User: The target is a bacterial TfoX N-terminal domain-containing protein.

Target sequence: MGTKGKTEASSFFWKTAEELMGRPDISEGTLMGFPCLRRVDGGFFATCDHRSGHLIVKLSRERVQEIITQGQGEPFAPAGRVFKEWALVEQRDTKKWQDLMDEAIQFVGGANR

Starting binder: SRRAEIERLAYLIMNGFNPEYGEYYEKYLAIKRGTAAGLELSEELVAFLNSPEFEEEVRAAEEMAEVLLND

This is the structural model for those sequences.
């Protein structure tokens, strides 16, 4: 009942996010009982699939489509329908995931303007 | 109705992320509607379903459901 913790499956994601967790404008939140990353001023921008550890990241719909077209990610469809502003990224790559999370931080922060 | 569609999609979203949360949402709705008689609801579970933390999860899932309906 309640929040599940970080698992071995999610360890790569959380190691990759370690530097972000030190920033005062970034915090850990909860999405559907699993820990996720959010800006302190609002938006959730990244988490991982608790079973696979794959990155789930929020980006503009144009950027998501670009990532999918380039073969760098897949549609995210937890309800059987595609969320056009979320991408699922399976290939574990520390630098790539950090860059995508930096993009996501800017994307959700821009919505505050 | 649109409300019923939101509830159906919010259930699918929660359940897709976390099956326990799909079950929690069904029970949450039953409590809200006064139709929870006969369900297995411990005092601890009821307190959780009424908690601000769970209400935030409901809000998130229903907002995601609205995104899908507006798309």
């Amino acid at each position: 009942m309640g929040t599940k913790g970080k698992t071995e499956a999610s360890s790569f994601f959380w190691k990759t996010a370690e530097e972000l967790m030190g920033r005062p404008d970034i915090s850990e939140g909860t999405l559907m009982g699993f820990p996720c990353l959010r800006r302190v001023d609002g938006g959730f921008f990244a988490t991982c699939d608790h079973r696979s550890g794959h990155l789930i990241v929020k980006l503009s719909r144009e950027r998501v489509q670009e990532i999918i077209t380039q073969g760098q990610g897949e549609p995210f469809a937890p309800a059987g329908r595609v969320f056009k502003e979320w991408a699922l990224v399976e290939q574990r790559d520390t630098k790539k995931w950090q860059d995508l999370m930096d993009e996501a931080i800017q994307f959700v922060g821009g919505a505050n303007r | 109705s649109r409300r019923a569609e939101i509830e159906r999609l919010a259930y699918l979203i929660m359940n897709g992320f976390n099956p326990e949360y799909g079950e929690y949402y069904e029970k949450y709705l039953a409590i809200k509607r006064g139709t929870a008689a006969g369900l297995e609801l411990s005092e601890e579970l009821v307190a959780f379903l009424n908690s601000p933390e769970f209400e935030e999860e409901v809000r998130a899932a229903e907002e995601m459901a609205e995104v899908l309906l507006n798309d």

Model: All structures and binding changes discussed here are computational predictions, not experimental observations.

User: The first mutant changes the binder by E44V and E57Q. E44 touches target M1, while E57 lies against target T30, L31 and M32 and hydrogen-bonds to the backbone of M32 and G33. What happens?

Model: Predicted affinity falls sharply, and no reliable bound arrangement emerges. Either mutation could be responsible. The starting binder remains the incumbent, the best design so far and the basis for the next mutant.

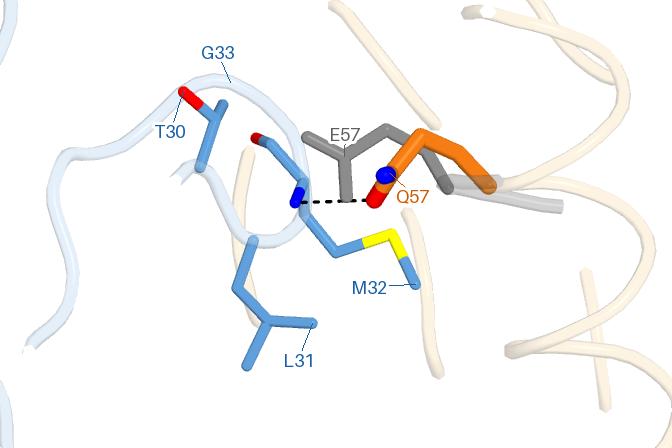
E57Q is shown near target T30 to G33, with the old side chain gray, the new one orange and target residues blue. Here and below, any dashes link polar atoms that lie close in one sampled model; the text goes by what most predictions agree on, which may be fewer bonds.

User: What about E20K with F48Y? E20 forms a salt bridge with target K4, and F48 rests on target M1 and G2.

Model: There is a large fall in predicted affinity, and the binder's placement is uncertain. Lysine may repel target K4, though the tyrosine could also contribute.

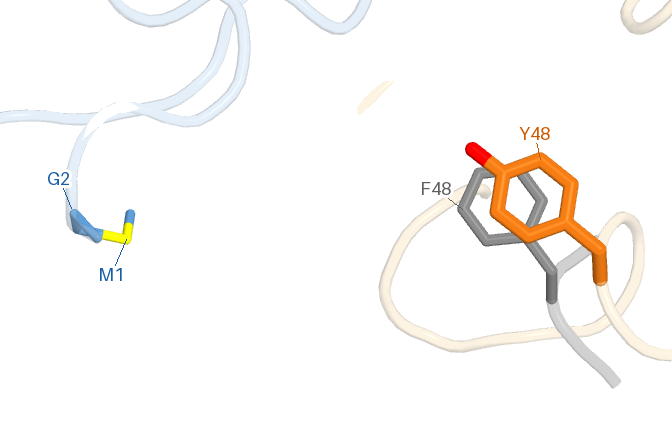
F48Y is shown beside target M1 and G2.

User: And Y21D with E57A? Y21 contacts target M32 and G33, the residues whose backbone E57 bonds to.

Model: Predicted affinity falls steeply, leaving no dependable complex. Losing both an aromatic ring and a hydrogen-bond acceptor at one target loop may be too costly.

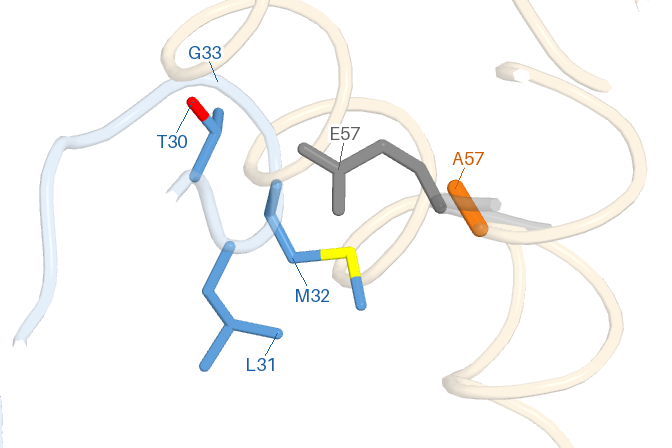
E57A is overlaid on the earlier design's pose, near target T30 to G33.

User: L45, in binder helix 3, touches target M1. How does L45R fare?

Model: Predicted affinity falls, with no trustworthy contacts to inspect. Charged arginine is probably a poorer partner than leucine for the nonpolar methionine side chain.

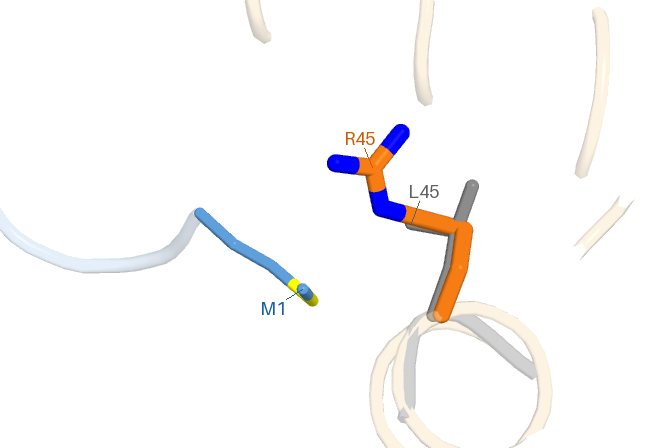
L45R is overlaid on the earlier design's pose, beside target M1.

User: Suppose that leucine takes the mutation L45K, together with L12M. L12 sits against target A79.

Model: The fall in predicted affinity is large, and the binding geometry is unresolved. Positive charge at 45 is again a suspect, but L12M may share the blame.

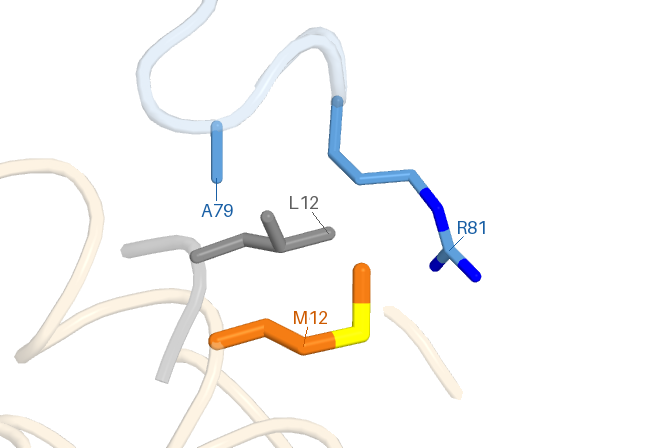
L12M is shown with target A79 and R81.

User: Next come L12K and A60H. L12 contacts target A79, while A60, in helix 4, only grazes target L31 and M32.

Model: Predicted affinity rises, and this mutant becomes the incumbent. K12 still touches target A79, and H60 settles against target L31 and F44. The ring plausibly fills space that alanine leaves empty, although neither mutation is tested alone.

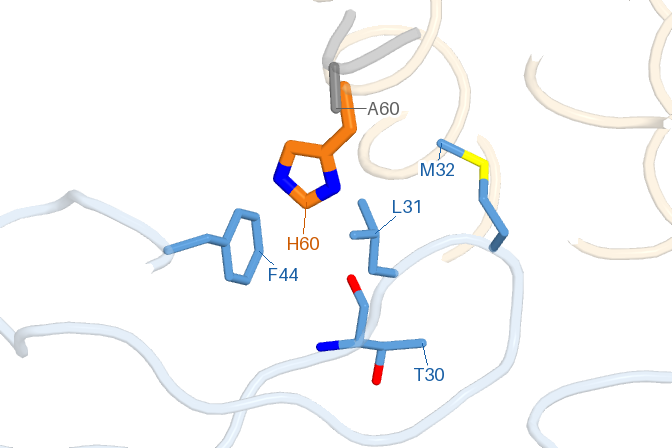
A60H is shown with target T30, L31, M32 and F44.

User: What do E57K and H60F do? E57 bonds to the backbone of target M32 and G33, and H60 meets target L31 and F44.

Model: Predicted affinity falls far below the incumbent's, and the binder cannot be placed with confidence. Lysine reverses the charge and phenylalanine removes the ring's polarity; either might be unwelcome.

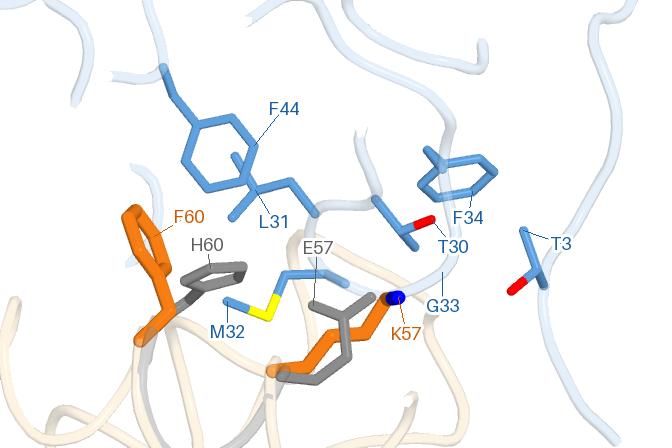
E57K and H60F are overlaid on the earlier design's pose, near target T30 to F34 and F44.

User: F17, in helix 1, nestles among target L31, M32, F76 and P78. What about F17M?

Model: In this background, predicted affinity falls sharply. Methionine is still hydrophobic, and without a reliable complex, contacts cannot explain the loss.

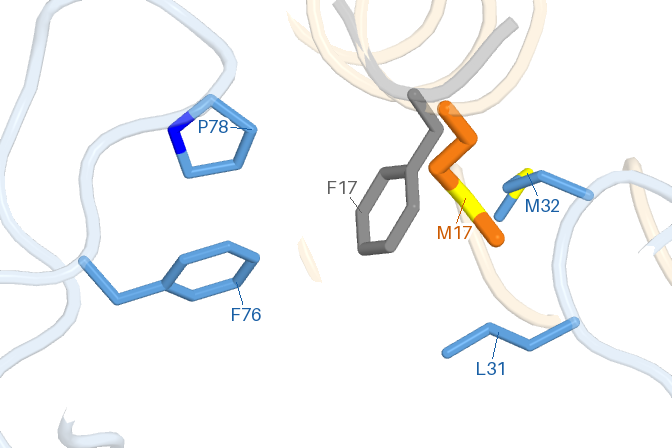
F17M is overlaid on the earlier design's pose, among target L31, M32, F76 and P78.

User: The incumbent's C-terminal D71 touches target K84. What follows from D71Q?

Model: A rise in predicted affinity, so Q71 joins K12 and H60 in the incumbent. It keeps the contact and adds hydrogen bonds with target V82 and K84. Unlike a carboxylate, its amide can donate hydrogen bonds, which probably suits their backbone.

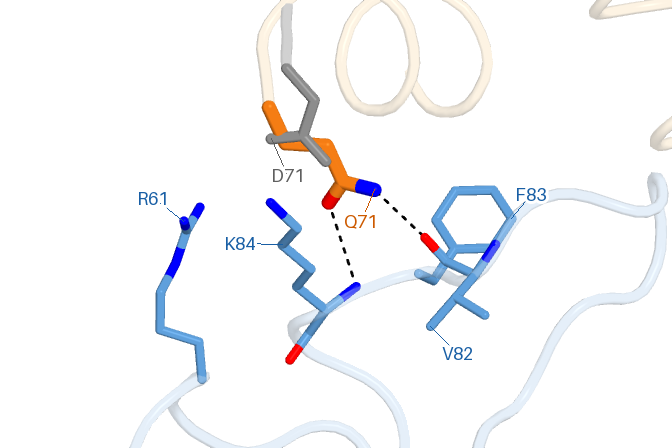
D71Q is shown with target R61, V82, F83 and K84.

User: How about F17I with A61L? F17 occupies the target's L31, M32, F76 and P78 patch, and A61 also touches M32.

Model: Predicted affinity falls. I17 keeps target M32 and P78 and gains F34, but loses L31 and F76. L61 stays on target M32, while binder E57 loses its packing against target L31 and M32, and binder M64 picks those up. The altered shapes may fit this patch less well.

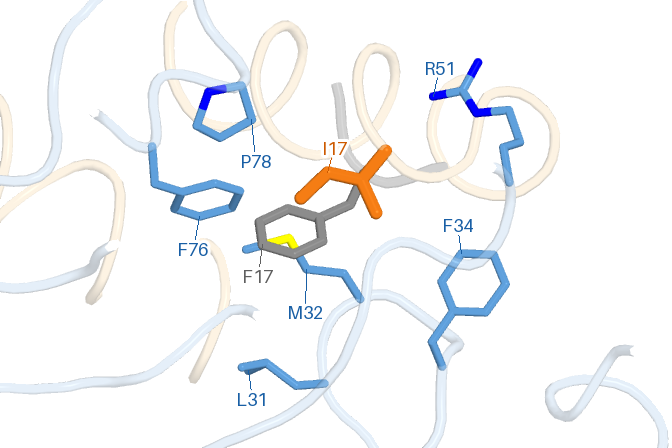
F17I is shown with target L31, M32, F34, F76 and P78.

User: Consider E57K with H60E, replacing the glutamate at the target's M32 and G33 backbone and the histidine on target L31 and F44.

Model: Predicted affinity falls a long way, with no convincing bound structure. Both mutants containing E57K fare badly, but a carboxylate at 60 beside nonpolar residues could also be costly.

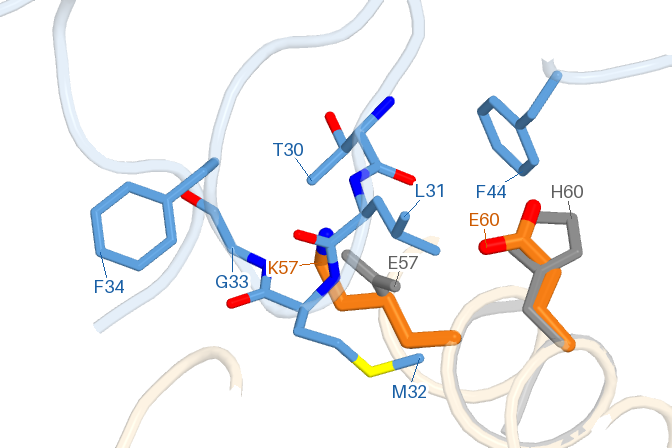
E57K and H60E are overlaid on the earlier design's pose, near target T30 to F34 and F44.

User: And F48Y with V67Q? In the incumbent, F48 has no consistent target contact, and V67 leans on target F83.

Model: This pair lowers predicted affinity. Y48 only brushes target G2, and Q67 scarcely reaches F83. Weaker hydrophobic packing on F83 is a plausible cause, though F48Y is not cleared.

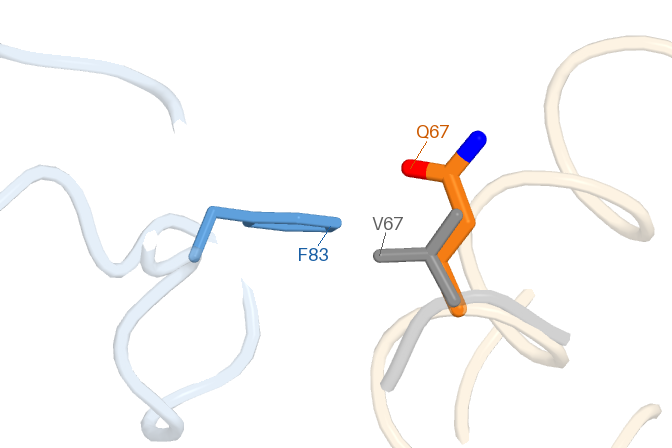
V67Q is shown beside target F83.

User: Q71 hydrogen-bonds to the backbone of target V82 and K84. What does Q71E do?

Model: Predicted affinity falls. E71 still touches target K84, but the hydrogen bonds vanish. Glutamate has the same reach as glutamine, so the advantage over aspartate appears to come from the amide and not length alone.

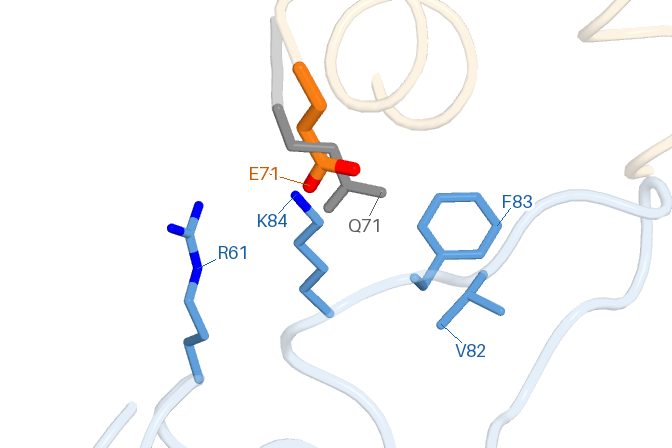
Q71E is shown with target R61, V82, F83 and K84.

User: What about E57L with H60W? E57 runs along target T30 to G33, and H60 contacts target L31 and F44.

Model: The result is a steep fall in predicted affinity and no well-defined complex. Tryptophan may be too bulky, but its effect cannot be separated from that of E57L.

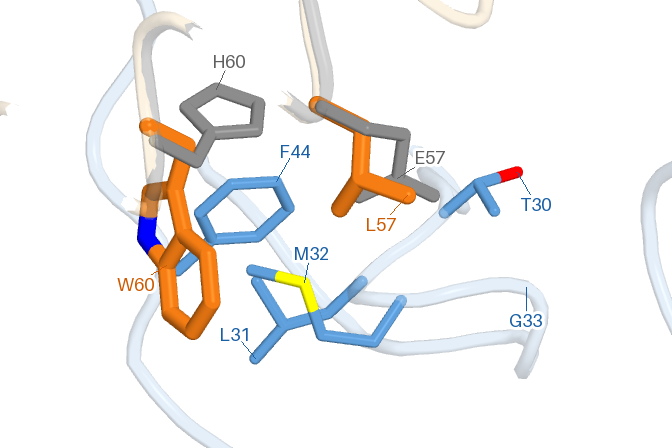
E57L and H60W are overlaid on the earlier design's pose, near target T30 to G33 and F44.

User: Y21, in helix 2, covers target M32 and G33. How does Y21L compare?

Model: Predicted affinity falls. L21 touches target M1 and M32 but not G33. Binder M14 loses its contact with target M32, N18 loses its hydrogen bond there, and F17 trades target L31 for F34. Tyrosine may help seat this loop against the neighboring binder residues.

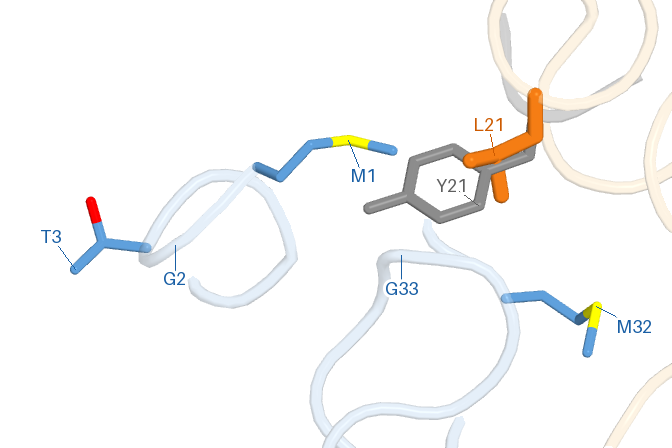
Y21L is shown with target M1, G2, T3, M32 and G33.

User: And Y21F at that same site, with L9I? L9 makes only glancing contact with target R81.

Model: Predicted affinity falls heavily. Yet F21 still covers target M32 and G33, and I9 still skims R81, so the contacts do not explain it. The missing hydroxyl or the branched isoleucine in helix 1 could matter.

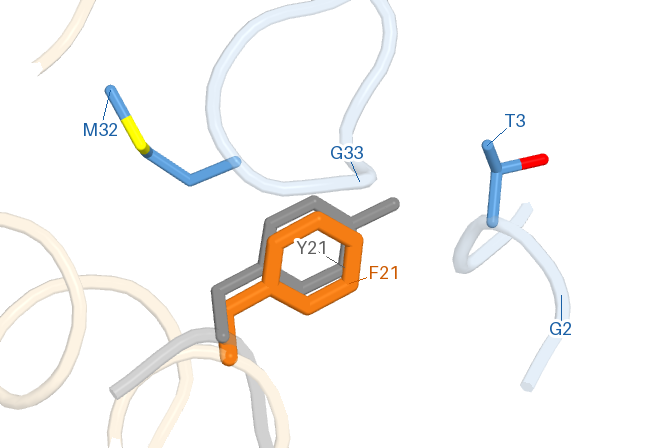
Y21F is shown with target G2, T3, M32 and G33.

User: E20 pairs with target K4. What happens with E20D?

Model: Predicted affinity is essentially unchanged, and the incumbent keeps E20. D20 preserves the salt bridge, suggesting that either acid can reach the lysine.

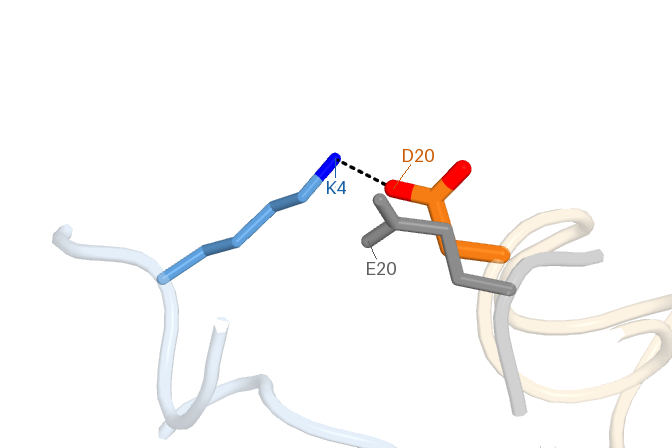
E20D is shown beside target K4.

User: Now take R3Q with F17M. R3 has no lasting target contact, and F17 touches target L31, M32, F76 and P78.

Model: Predicted affinity rises, and both mutations enter the incumbent. Q3 makes no steady contact either, and M17 keeps phenylalanine's partners, so the contacts offer no explanation. The earlier F17M mutant, with its sharp predicted loss, lacks both Q3 and Q71. Methionine's effect may therefore depend on its background.

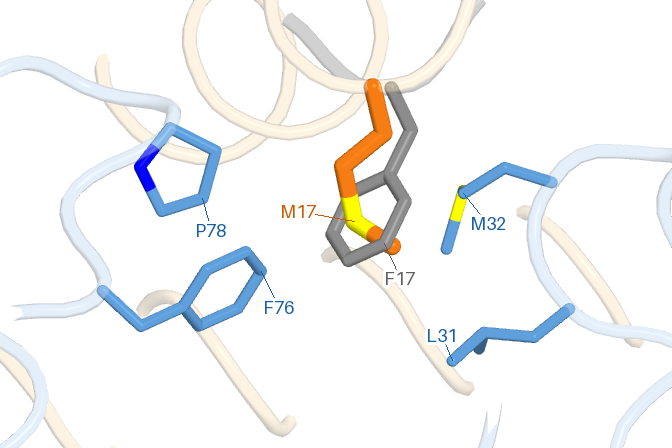
F17M is shown among target L31, M32, F76 and P78.

User: What about E57I with A61L? E57 contacts target T30 to M32 and bonds to the M32 and G33 backbone, and A61 touches target M32.

Model: Predicted affinity holds about level, so the incumbent stays. I57 touches only target T30, L61 has no stable contact, and binder N18 and Y21 lose interactions with target M32. New contacts may compensate: binder L9 meets target R81, I13 meets target M32, and the G16 backbone bonds to target R51. E57 thus seems replaceable in this setting.

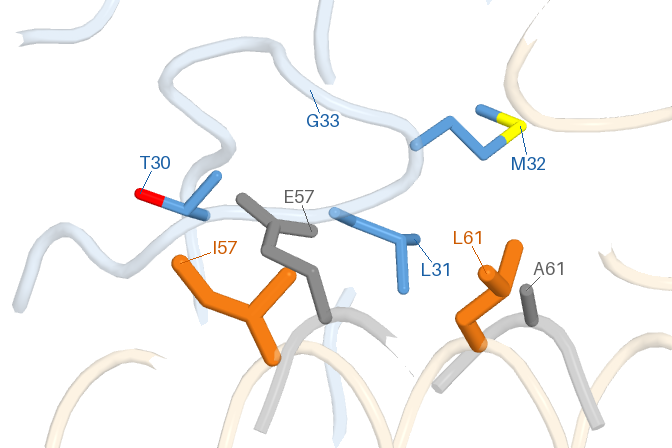
E57I and A61L are shown with target T30 to G33.

User: Which design is best overall, and what does this target want from a binder?

Model: The best carries R3Q, L12K, F17M, A60H and D71Q: SRQAEIERLAYKIMNGMNPEYGEYYEKYLAIKRGTAAGLELSEELVAFLNSPEFEEEVRHAEEMAEVLLNQ

Its predicted affinity is far above the starting binder's, and its interface is modelled with confidence.

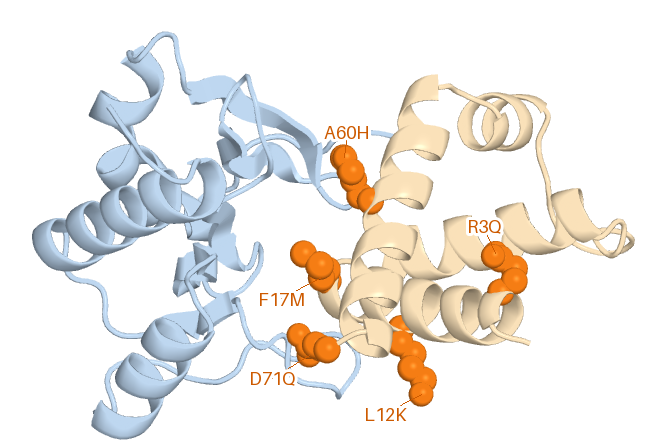
The final complex shows the target in pale blue and the binder in pale orange, with side chains that differ from the start as orange spheres.

The predictions favor hydrophobic cover around target L31 and M32, edged with hydrogen bonds to the target backbone. Binder position 17 reaches that pair plus target F76 and P78, using phenylalanine or, in the final background, methionine. Binder M14, N18, Y21, E57 and A61 surround target M32. Tyrosine is the preferred residue at 21, where it also bonds to the target G2 backbone in the final model. Histidine appears to suit position 60, against target L31 and F44, though it is never tested in isolation.

Farther out, the predictions favor nonpolar binder residues at 13, 64, 67 and 68 around target F83, an acid at 20 for target K4, and leucine at 45 for target M1. The clearest single preference is glutamine at 71, bonding to the backbone of target V82 and K84.

They disfavor an acid at 71, positive charge at 45 and leucine at 21. Changing E57 and H60 together lowers predicted affinity sharply in every combination tried, so that pair is best retained.